# Residue by Residue: A Minibinder Against a PHP Domain-Containing Protein

The target is a PHP domain-containing protein from Muribaculaceae; the sequence shown may be one domain of it.

Target sequence: MIDFSAIISTTDRYNFHSHTQYCDGRATMEEMVKAAVADGFEHWGFSPHSPVPIESPCNMSHDSVKAYLDEVTRLKEVYGDRISLYASMEIDYLGAEWGPSNPYFDTLPLDYRIGSVHFVPSADGLIDVDGSEATFIKKMERYFNNDIHYVVNSFYDESIKMVEAGGFDIIGHFDKIGRNAAAFK

Starting minibinder: MELIFKFPKAAKLLFKDMLGVENYEVIIEEDDDDVEVTIKSDDEEILENQVKFLKKFKNIKVVAKLRKRR

Co-folded model of the target and the binder:
């Protein structure tokens, strides 16, 4: 169990939101740890995008979960006298069926959970509205009839539902929708 | 328009990624045990949604009201 209050009251040298080779990160986890140690970090959390029950190229496969968690354990053993390392996932809230409160995550040895909203409902299903401004503009036309008000309001409605469901320790990105909305206009 | 909200320093990590707002002017001030955040934006709809979202947290106090145009 992490005492986040104790950590943040004693140091600024931490990062609890990072991505790995098991999702959309480009560096290996060990490369990230070596860089974090060299940069003077005292605490570092791995938080790849969790598995999700929908098609998402940025999310970890179910088959990769064990390998990811085994690598965290290995790195804790190798680097633990130099840096505190933590196992986590950034968990997408998709509604009542999947999110940070899903019992699946209780079966995993995670030190903490990040809850995030990246998907907005459309007639064609859940649409990932995170990403580049150019991609966002294309998705607005294709899936949302350019109704930016619907997308903004739905993003926050889903974020509120996630908070009400609970199961997370850290809230992930919410500011991307503001940037994308400004670019769309 | 401005949204001003306040939370204990102990809750800082919960909201760390929220405070990385790239499309707004964000002013962060700390004193004693609290963090106070001012978000400046011309997008009233975004600020209204952020107020609604922030009010779901018991440890956040929304200090200033969103101003409506007209």
């Amino acid at each position: 169990m992490i005492d986040f209050s104790a950590i943040i009251s004693t140091t600024d040298r931490y990062n609890f939101h990072s991505h790995t080779q098991y999702c959309d990160g480009r560096a290996t986890m060990e490369e990230m740890v070596k860089a974090a140690v060299a940069d003077g970090f005292e605490h570092w959390g791995f938080s790849p995008h969790s598995p999700v029950p929908i098609e998402s190229p940025c999310n970890m496969s179910h088959d990769s979960v064990k390998a990811y968690l085994d690598e965290v354990t290995r790195l804790k053993e190798v680097y633990g006298d130099r840096i505190s390392l933590y196992a986590s996932m950034e968990i997408d809230y998709l509604g009542a069926e999947w999110g940070p409160s899903n019992p699946y995550f209780d079966t995993l040895p995670l030190d903490y959970r990040i809850g995030s909203v990246h998907f907005v409902p459309s007639a064609d299903g859940l649409i990932d509205v995170d990403g580049s401004e150019a991609t966002f503009i294309k998705k607005m036309e294709r899936y949302f009839n350019n109704d930016i008000h619907y997308v903004v309001n739905s993003f926050y409605d889903e974020s509120i539902k996630m908070v009400e469901a609970g199961g997370f320790d850290i809230i992930g990105h919410f500011d991307k929708i503001g940037r994308n909305a400004a670019a769309f206009k | 328009m401005e949204l001003i909200f306040k939370f204990p320093k102990a809750a800082k990590l919960l909201f760390k990624d929220m405070l990385g707002v790239e499309n707004y002017e964000v002013i962060i001030e700390e004193d004693d045990d609290d963090v106070e955040v001012t978000i400046k934006s011309d997008d009233e709809e975004i600020l209204e949604n952020q107020v609604k979202f922030l009010k779901k947290f018991k440890n956040i106090k929304v200090v200033a009201k969103l101003r409506k145009r007209r």

All structures and binding effects described here are computed, not measured, and would need experimental confirmation.

## 1. K16E/M18E

Each mutant was compared with the reference, the best design so far, which at this point was the starting design. Both substitutions lay in the binder's first helix and replaced side chains with glutamate. Lys16 had packed against the target's Tyr14, and Met18 against its Ile171 and Phe174.

Placed in the reference, K16E/M18E was predicted to leave binding about where it was, so the reference stayed. Glu16 kept Tyr14 and hydrogen-bonded to it. Glu18 touched His173 and Phe174 and hydrogen-bonded to the backbone of Phe174, but sat near Asp175, which is also negative. The new polar contacts may have offset the lost nonpolar contact and the like charge.

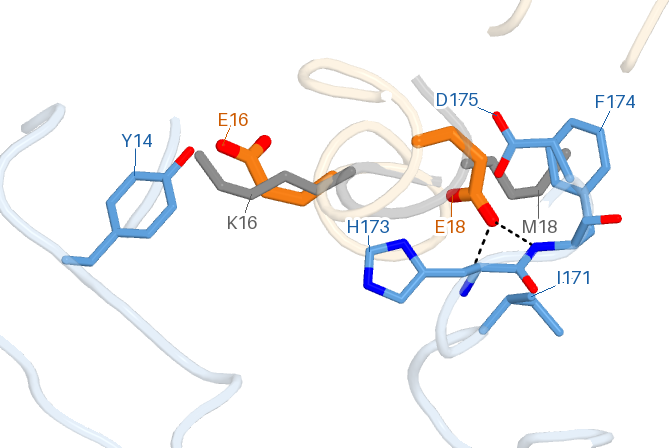
Close-up of K16E and M18E, with the old side chains gray, the new ones orange and the target's residues, including Tyr14, His173, Phe174 and Asp175, blue. The close-ups each come from a single predicted structure, whose polar contacts are dashed; the text follows the consensus of the predictions, so the two can differ.

## 2. E22D/N23M/K52W

Glu22 and Asn23 sat in the loop after helix 1. Glu22 formed a salt bridge with the target's Arg179, and Asn23 packed on Gly178 and Arg179. Lys52, in helix 2, paired with Asp157 and lay against Ile160.

E22D/N23M/K52W was predicted to be a large loss for binding, and the reference was kept. The model gave no reliable placement of this mutant on the target, so its new contacts cannot be read. One plausible factor is that tryptophan at position 52 removed the positive charge facing Asp157.

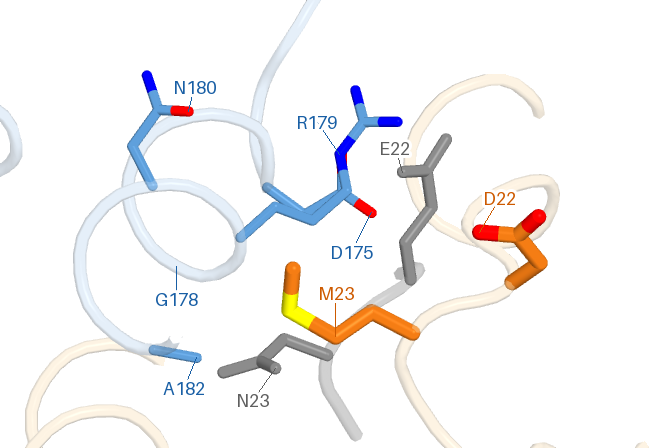
Close-up of N23M and E22D, with the target's Asp175, Gly178 and Arg179 among the residues drawn.

## 3. D17S/F53N

Asp17, in helix 1, hydrogen-bonded to the target's His17 and packed on His17 and Gly172. Phe53, in helix 2, packed on Ser159, Ile160 and Val163.

According to the prediction, the D17S/F53N mutant bound the target far worse than the reference, which did not change. No dependable pose emerged. Asparagine is smaller and more polar than phenylalanine, so it probably suited the nonpolar Ile160 and Val163 poorly, though the share due to D17S is unknown.

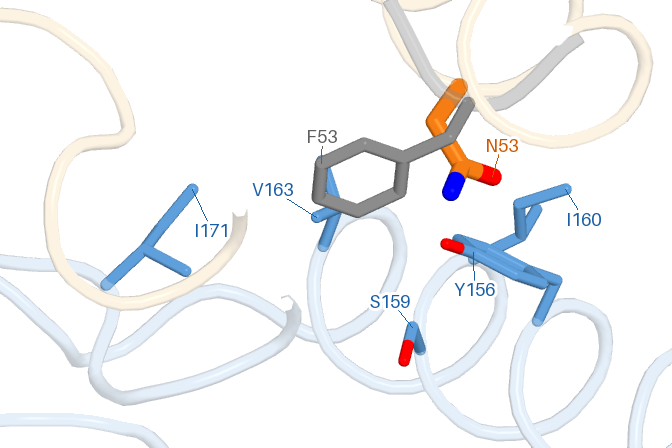
Close-up of F53N, laid onto the earlier design's pose, near the target's Ser159, Ile160 and Val163.

## 4. E25D/N49D/Q50V

Glu25, in the second strand, had no steady contact with the target. In helix 2, Asn49 hydrogen-bonded to the target's Asn153 and packed on Tyr156, while Gln50 hydrogen-bonded to Tyr156 and packed on Tyr156 and Phe174.

The affinity of the E25D/N49D/Q50V mutant was estimated to be far lower than that of the reference, which therefore stood. Its position on the target was too uncertain to interpret. Valine cannot make the side-chain hydrogen bond that Gln50 made, which may have contributed.

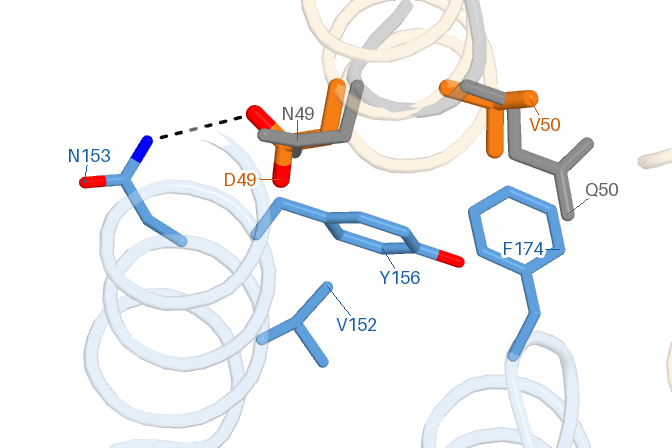
Close-up of N49D and Q50V, with the target's Val152, Asn153, Tyr156 and Phe174.

## 5. E22D/F53K

Glu22 again began in its salt bridge with the target's Arg179, and Phe53 against Ser159, Ile160 and Val163. The first substitution shortened an acid; the second exchanged an aromatic ring for a positive charge.

With E22D/F53K engineered into the binder, the target was predicted to find it a much looser partner, and the reference was retained. The interface could not be modelled with confidence. A charged lysine was probably a poor substitute for phenylalanine beside Ile160 and Val163.

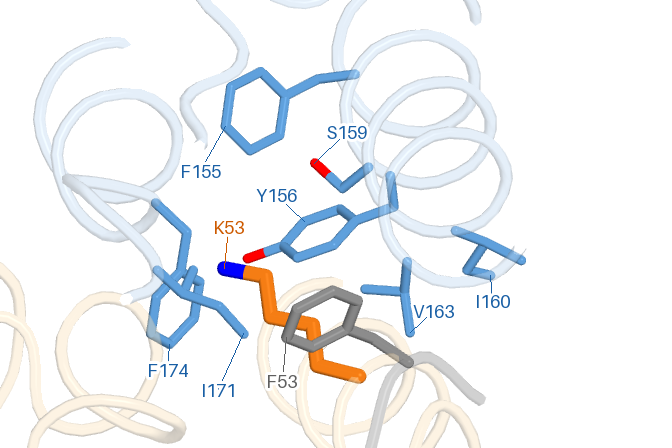
Close-up of F53K, laid onto the earlier design's pose, near the target's Ser159, Ile160 and Val163.

## 6. D17K/Q50I

Asp17 contacted the target's His17 and Gly172, with a hydrogen bond to the histidine. Gln50 hydrogen-bonded to Tyr156 and also packed on Phe174.

Placed in the reference, D17K/Q50I was predicted to shift binding strongly and unfavorably, so neither substitution was carried forward. The predicted pose was unreliable. Both original side chains had made hydrogen bonds, and losing those interactions may have mattered; the two effects cannot be separated.

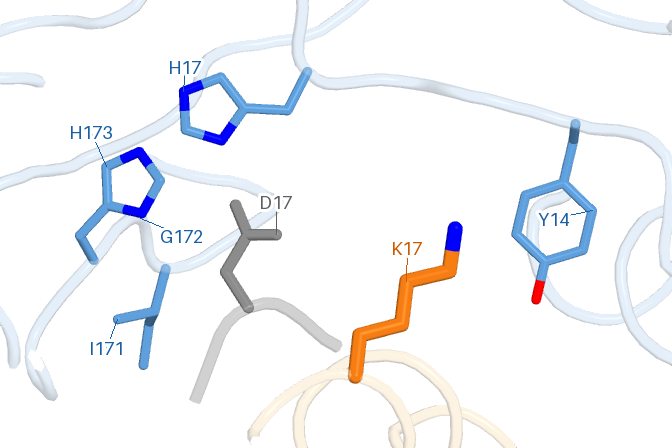
Close-up of D17K, laid onto the earlier design's pose, with the target's His17, Gly172 and His173 among the residues drawn.

## 7. L13V/Q50R

Leu13, in helix 1, packed on the target's Phe4, Tyr14, Phe16 and Ile170. Gln50 held its hydrogen bond to Tyr156 and its contact with Phe174.

L13V/Q50R was predicted to be a loss for binding, and the reference remained. Val13 reached Ile8 but lost Ile170. Arg50 kept Tyr156 and Phe174 and added a salt bridge with Asp175. Elsewhere, Ala10 lost its backbone hydrogen bond to Ser5, and Leu14 its packing on Ile171. The smaller valine may have filled the site less well, a cost the new salt bridge did not cover.

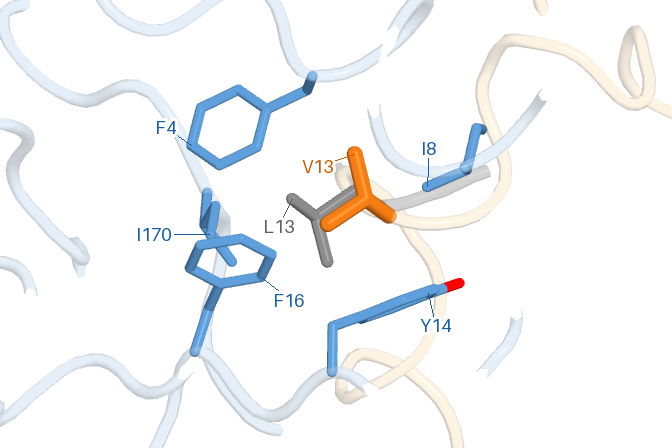
Close-up of L13V, with the target's Phe4, Ile8, Tyr14, Phe16 and Ile170.

## 8. K52L/F53E

These neighbors sat in helix 2. Lys52 paired with the target's Asp157 and packed on Ile160; Phe53 packed on Ser159, Ile160 and Val163.

According to the prediction, the K52L/F53E mutant bound far worse than the reference, which was left in place. No trustworthy arrangement was found. The pair removed a positive charge near Asp157 and put a negative one in a largely nonpolar site, and either change could have hurt.

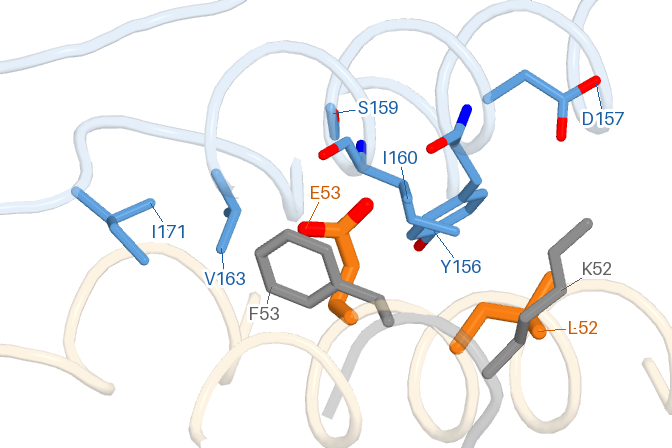
Close-up of F53E and K52L, laid onto the earlier design's pose, near the target's Asp157, Ile160 and Val163.

## 9. D17K/K52E

Both substitutions reversed a charge. Asp17 had hydrogen-bonded to the target's His17 and touched Gly172, while Lys52 had formed its salt bridge with Asp157.

The affinity of the D17K/K52E mutant was estimated to be far lower than that of the reference, which stayed as it was. The model did not settle on a credible pose. Glutamate at position 52 would probably have repelled Asp157, but D17K was present too, so the loss cannot be assigned to one site.

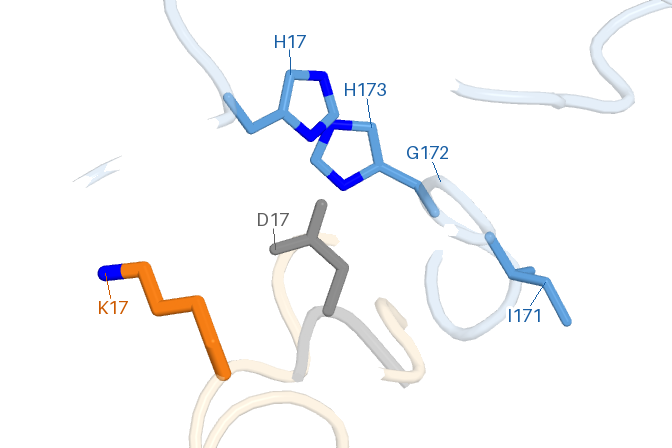
Close-up of D17K, laid onto the earlier design's pose, with the target's His17, Ile171, Gly172 and His173.

## 10. L13F/E22M/F57Y

Leu13 packed on the target's Phe4, Tyr14, Phe16 and Ile170. Glu22 paired with Arg179, and Phe57, in the loop after helix 2, packed on Val163 and Ile171.

With L13F/E22M/F57Y in the binder, the target was predicted to find it an essentially unchanged partner, and the reference was kept. Phe13 gained Ile8 but lost Phe16; Met22 exchanged Arg179 for Phe174 and Asp175; Tyr57 kept both its contacts. The backbone hydrogen bonds of Ala10 to Ser5 and Leu14 to Ile171 disappeared, as did Leu14's packing on Ile171. New nonpolar contacts may have balanced these losses.

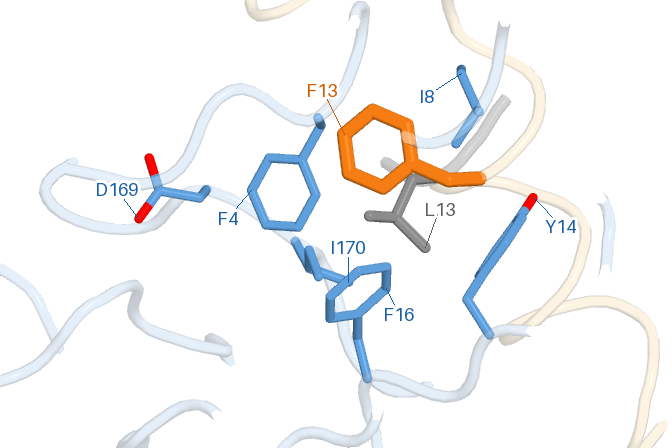
Close-up of L13F, with the target's Phe4, Ile8, Tyr14, Phe16 and Ile170 among the residues drawn.

## 11. K9R/V21L

Lys9, in the loop before helix 1, made only marginal contact with the target's Ile8. Val21, in the loop after that helix, packed on Asp175.

Placed in the reference, K9R/V21L was predicted to shift binding favorably, and the mutant became the new reference. Arg9 and Leu21 kept the same contacts as their predecessors. Leu13 gained Ile8 but lost Ile170, and Met18 lost Ile171. These changes do not clearly explain the gain, and the two substitutions were not tested apart.

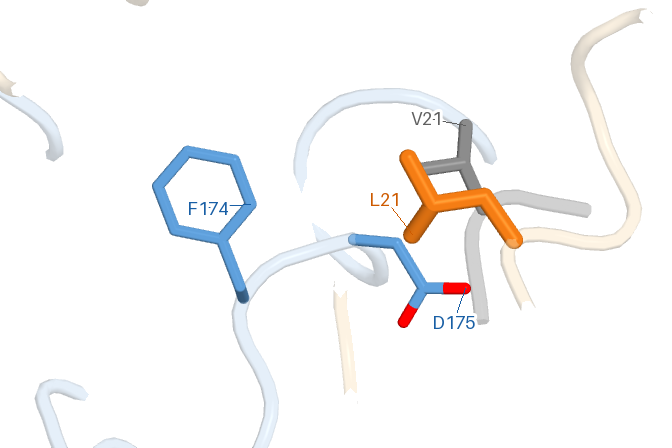
Close-up of V21L, with the target's Phe174 and Asp175.

## 12. A10L/L13H/N49D

In the new reference, Ala10 lay at the edge of the target's Ser5 and Ile8, and Leu13 packed on Phe4, Ile8, Tyr14 and Phe16. Asn49 hydrogen-bonded to Asn153 and packed on Tyr156.

A10L/L13H/N49D was predicted to be a large loss for binding, and the reference with Arg9 and Leu21 was retained. Its contacts could not be assigned with confidence. Histidine is more polar than leucine and was probably less suited to this mostly nonpolar patch.

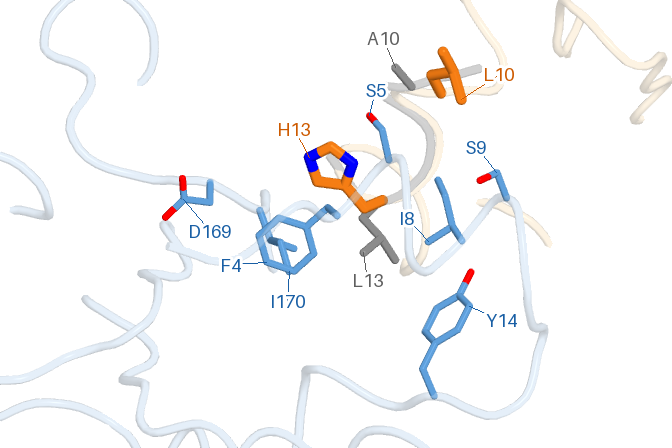
Close-up of L13H and A10L, with the target's Phe4, Ser5, Ile8 and Tyr14 among the residues drawn.

## 13. A10V/K12R/M18L

Ala10 and Lys12 made only slight contact with the target, the first near Ser5 and Ile8 and the second near Ile8. Met18 packed on Phe174. All three replacements preserved the general character of the side chain.

According to the prediction, the A10V/K12R/M18L mutant bound worse than the reference, which did not change. Val10 packed on Ser5, Arg12 still grazed Ile8, and Leu18 kept Phe174. However, Leu14 lost its packing on Phe168 and its backbone hydrogen bond with Ile171. That disturbance may underlie the loss, but its source among the three is unclear.

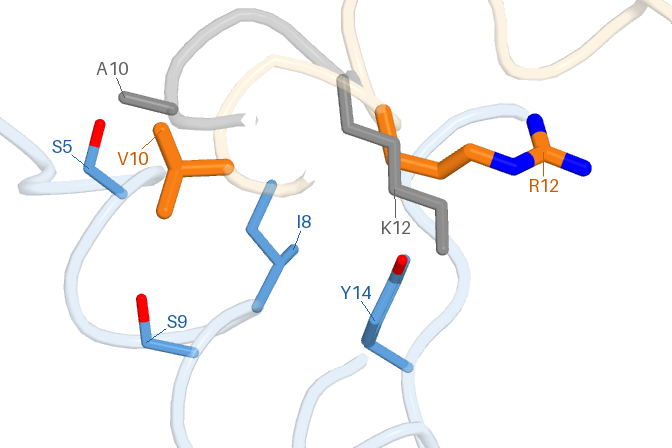
Close-up of A10V and K12R, with the target's Ser5, Ile8, Ser9 and Tyr14.

## 14. R9H/K52S/F53Y

Arg9 touched the target's Ile8 only lightly. Lys52 paired with Asp157 and packed on Ile160. Phe53 now packed on Ser159, Ile160, Val163, Ile171 and Phe174.

The affinity of the R9H/K52S/F53Y mutant was estimated to be far lower than that of the reference, so nothing was carried forward. No binding arrangement could be trusted. Serine lacks the charge that Lys52 offered Asp157, which may be part of the reason.

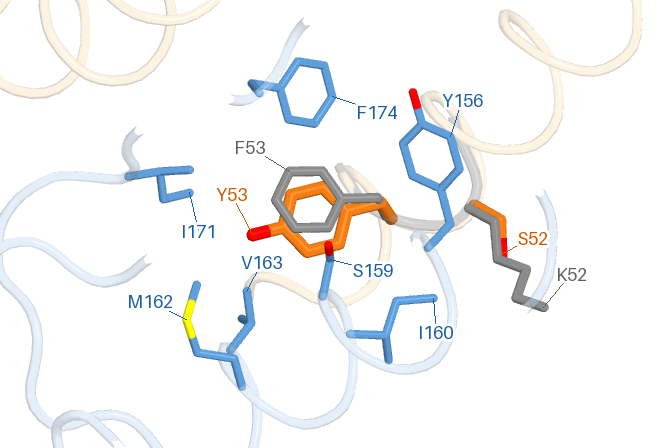
Close-up of F53Y and K52S, laid onto the earlier design's pose, near the target's Ser159, Ile160, Val163 and Phe174.

## 15. K16Q/N23Y/Q50M

Lys16 only brushed the target's Tyr14, and Asn23 packed on Arg179. Gln50 hydrogen-bonded to Tyr156 and packed on Tyr156 and Phe174.

With K16Q/N23Y/Q50M engineered into the binder, the target was predicted to find it a tighter partner, and this mutant became the reference. Gln16 packed on Ile170, and Tyr23 on Gly178 and Arg179. Met50 gave up the hydrogen bond but kept both aromatic neighbors. Asp17 gained packing on Gly172, and the backbone of Glu22 a hydrogen bond to Asp175. Tyrosine's larger surface may have helped at position 23, though no substitution was isolated.

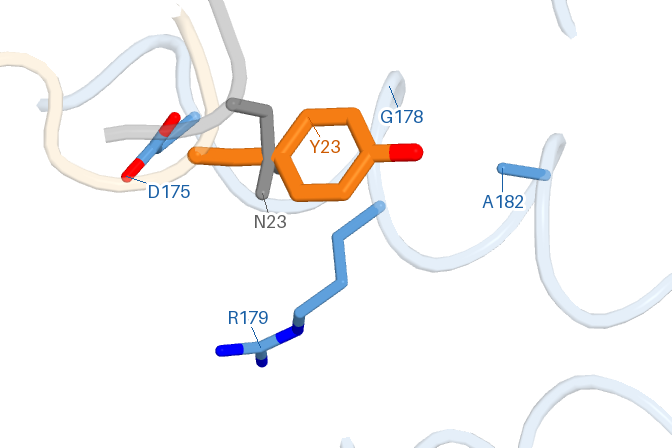
Close-up of N23Y, with the target's Asp175, Gly178, Arg179 and Ala182.

## 16. D17F/E22S/F53Q

Asp17 now hydrogen-bonded to the target's His17 and to the backbone of His173, and packed on Gly172 and His173. Glu22 met Asp175 through a backbone hydrogen bond. Phe53 packed on Ser159, Ile160, Val163, Ile171 and Phe174.

Placed in the reference, D17F/E22S/F53Q was predicted to shift binding strongly and unfavorably, and the reference stood. The pose was too doubtful to show what replaced the old contacts. Phenylalanine could not reproduce the hydrogen bonds of Asp17, a likely but unisolated cost.

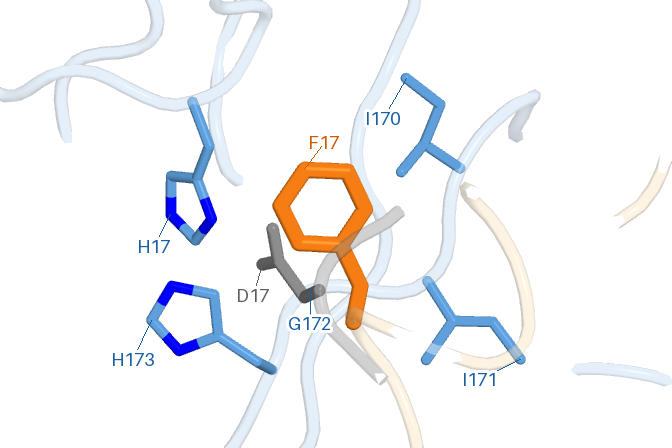
Close-up of D17F, with the target's His17, Ile171, Gly172 and His173 among the residues drawn.

## 17. F53W/K56L/F57V

Phe53 occupied the same nonpolar site as before. One turn along, Lys56 packed on the target's Ile160, and Phe57 packed on Val163, Phe168 and Ile171.

F53W/K56L/F57V was predicted to be a large loss for binding, and the reference was unchanged. No firm pose was obtained. All three replacements were nonpolar, so polarity alone is an unlikely explanation; the altered sizes at positions 53 and 57 may have disrupted the fit.

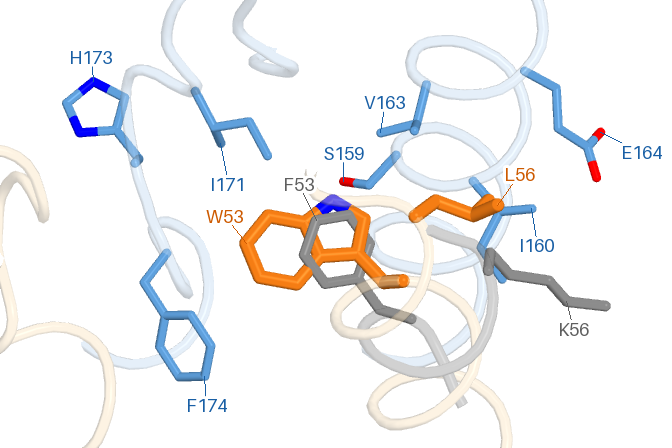
Close-up of F53W and K56L, with the target's Ser159, Ile160, Val163 and Phe174 among the residues drawn.

## 18. I4V/L19M

Ile4, in the first strand, and Leu19, in helix 1, had no steady contact with the target. Both replacements were nonpolar.

According to the prediction, the I4V/L19M mutant bound far worse than the reference, which was kept. Neither new side chain touched the target. Asp17 gained packing on His17 but lost its hydrogen bond to the backbone of His173, and Leu14 and Gln16 both lost Ile170. Tyr24 gained a hydrogen bond to Asp175, and Met50 packed on that residue. These modest changes do not explain so large a loss.

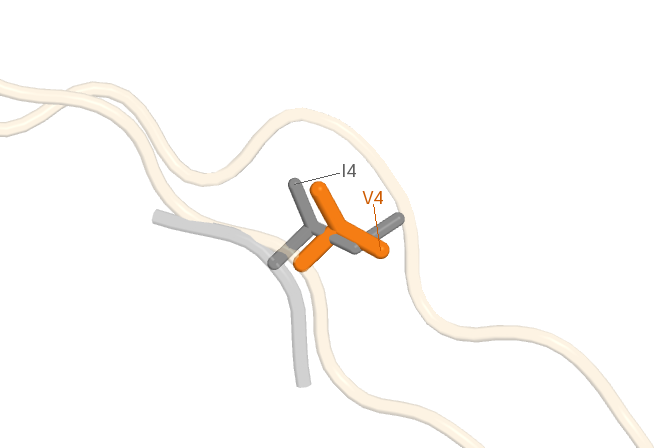
Close-up of I4V, where no target residue is near enough to be drawn.

## The best design and what this target wants

The best design was the mutant that introduced K16Q/N23Y/Q50M, which also carried K9R/V21L. It was predicted to bind far better than the starting design.

Final sequence: MELIFKFPRAAKLLFQDMLGLEYYEVIIEEDDDDVEVTIKSDDEEILENMVKFLKKFKNIKVVAKLRKRR

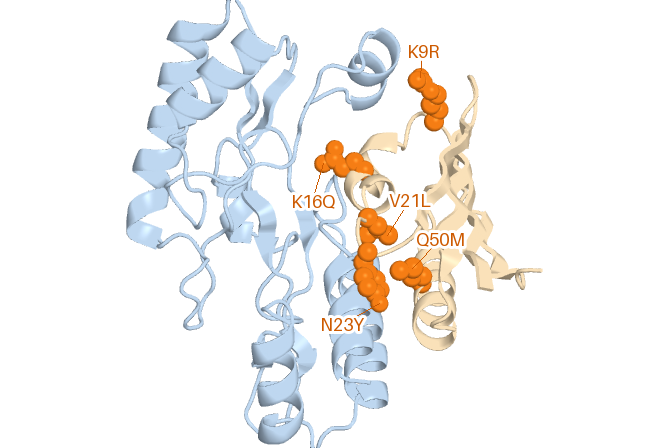
The whole final complex, with the target pale blue, the binder pale orange and the side chains that differ from the start shown as orange spheres.

The predictions favor a binder that sets two helices and their adjoining loops against this target. In helix 1, position 13 needs a nonpolar side chain for Phe4, Ile8, Tyr14 and Phe16: leucine served well, phenylalanine appeared in a neutral mutant, and valine and histidine only in losing ones. Asp17 is best kept for its hydrogen bonds to His17 and the backbone of His173, since serine, lysine and phenylalanine all accompanied large losses. Position 16 looks more tolerant.

In helix 2, phenylalanine is favored at position 53, beside Ile160 and Val163; every polar, charged or larger aromatic replacement came with a large loss. Lys52 suits Asp157, and Asn49 suits Asn153 and Tyr156. At position 50, methionine was part of a gain, whereas valine, isoleucine and arginine were not. In the loop after helix 1, leucine at 21 and tyrosine at 23 also belonged to improved designs.

The predictions advise against removing the positive charge facing Asp157, placing charge in the Phe53 site, or assuming that residues away from the interface can be changed freely. Because every mutant combined substitutions, these preferences remain provisional until each is tested alone.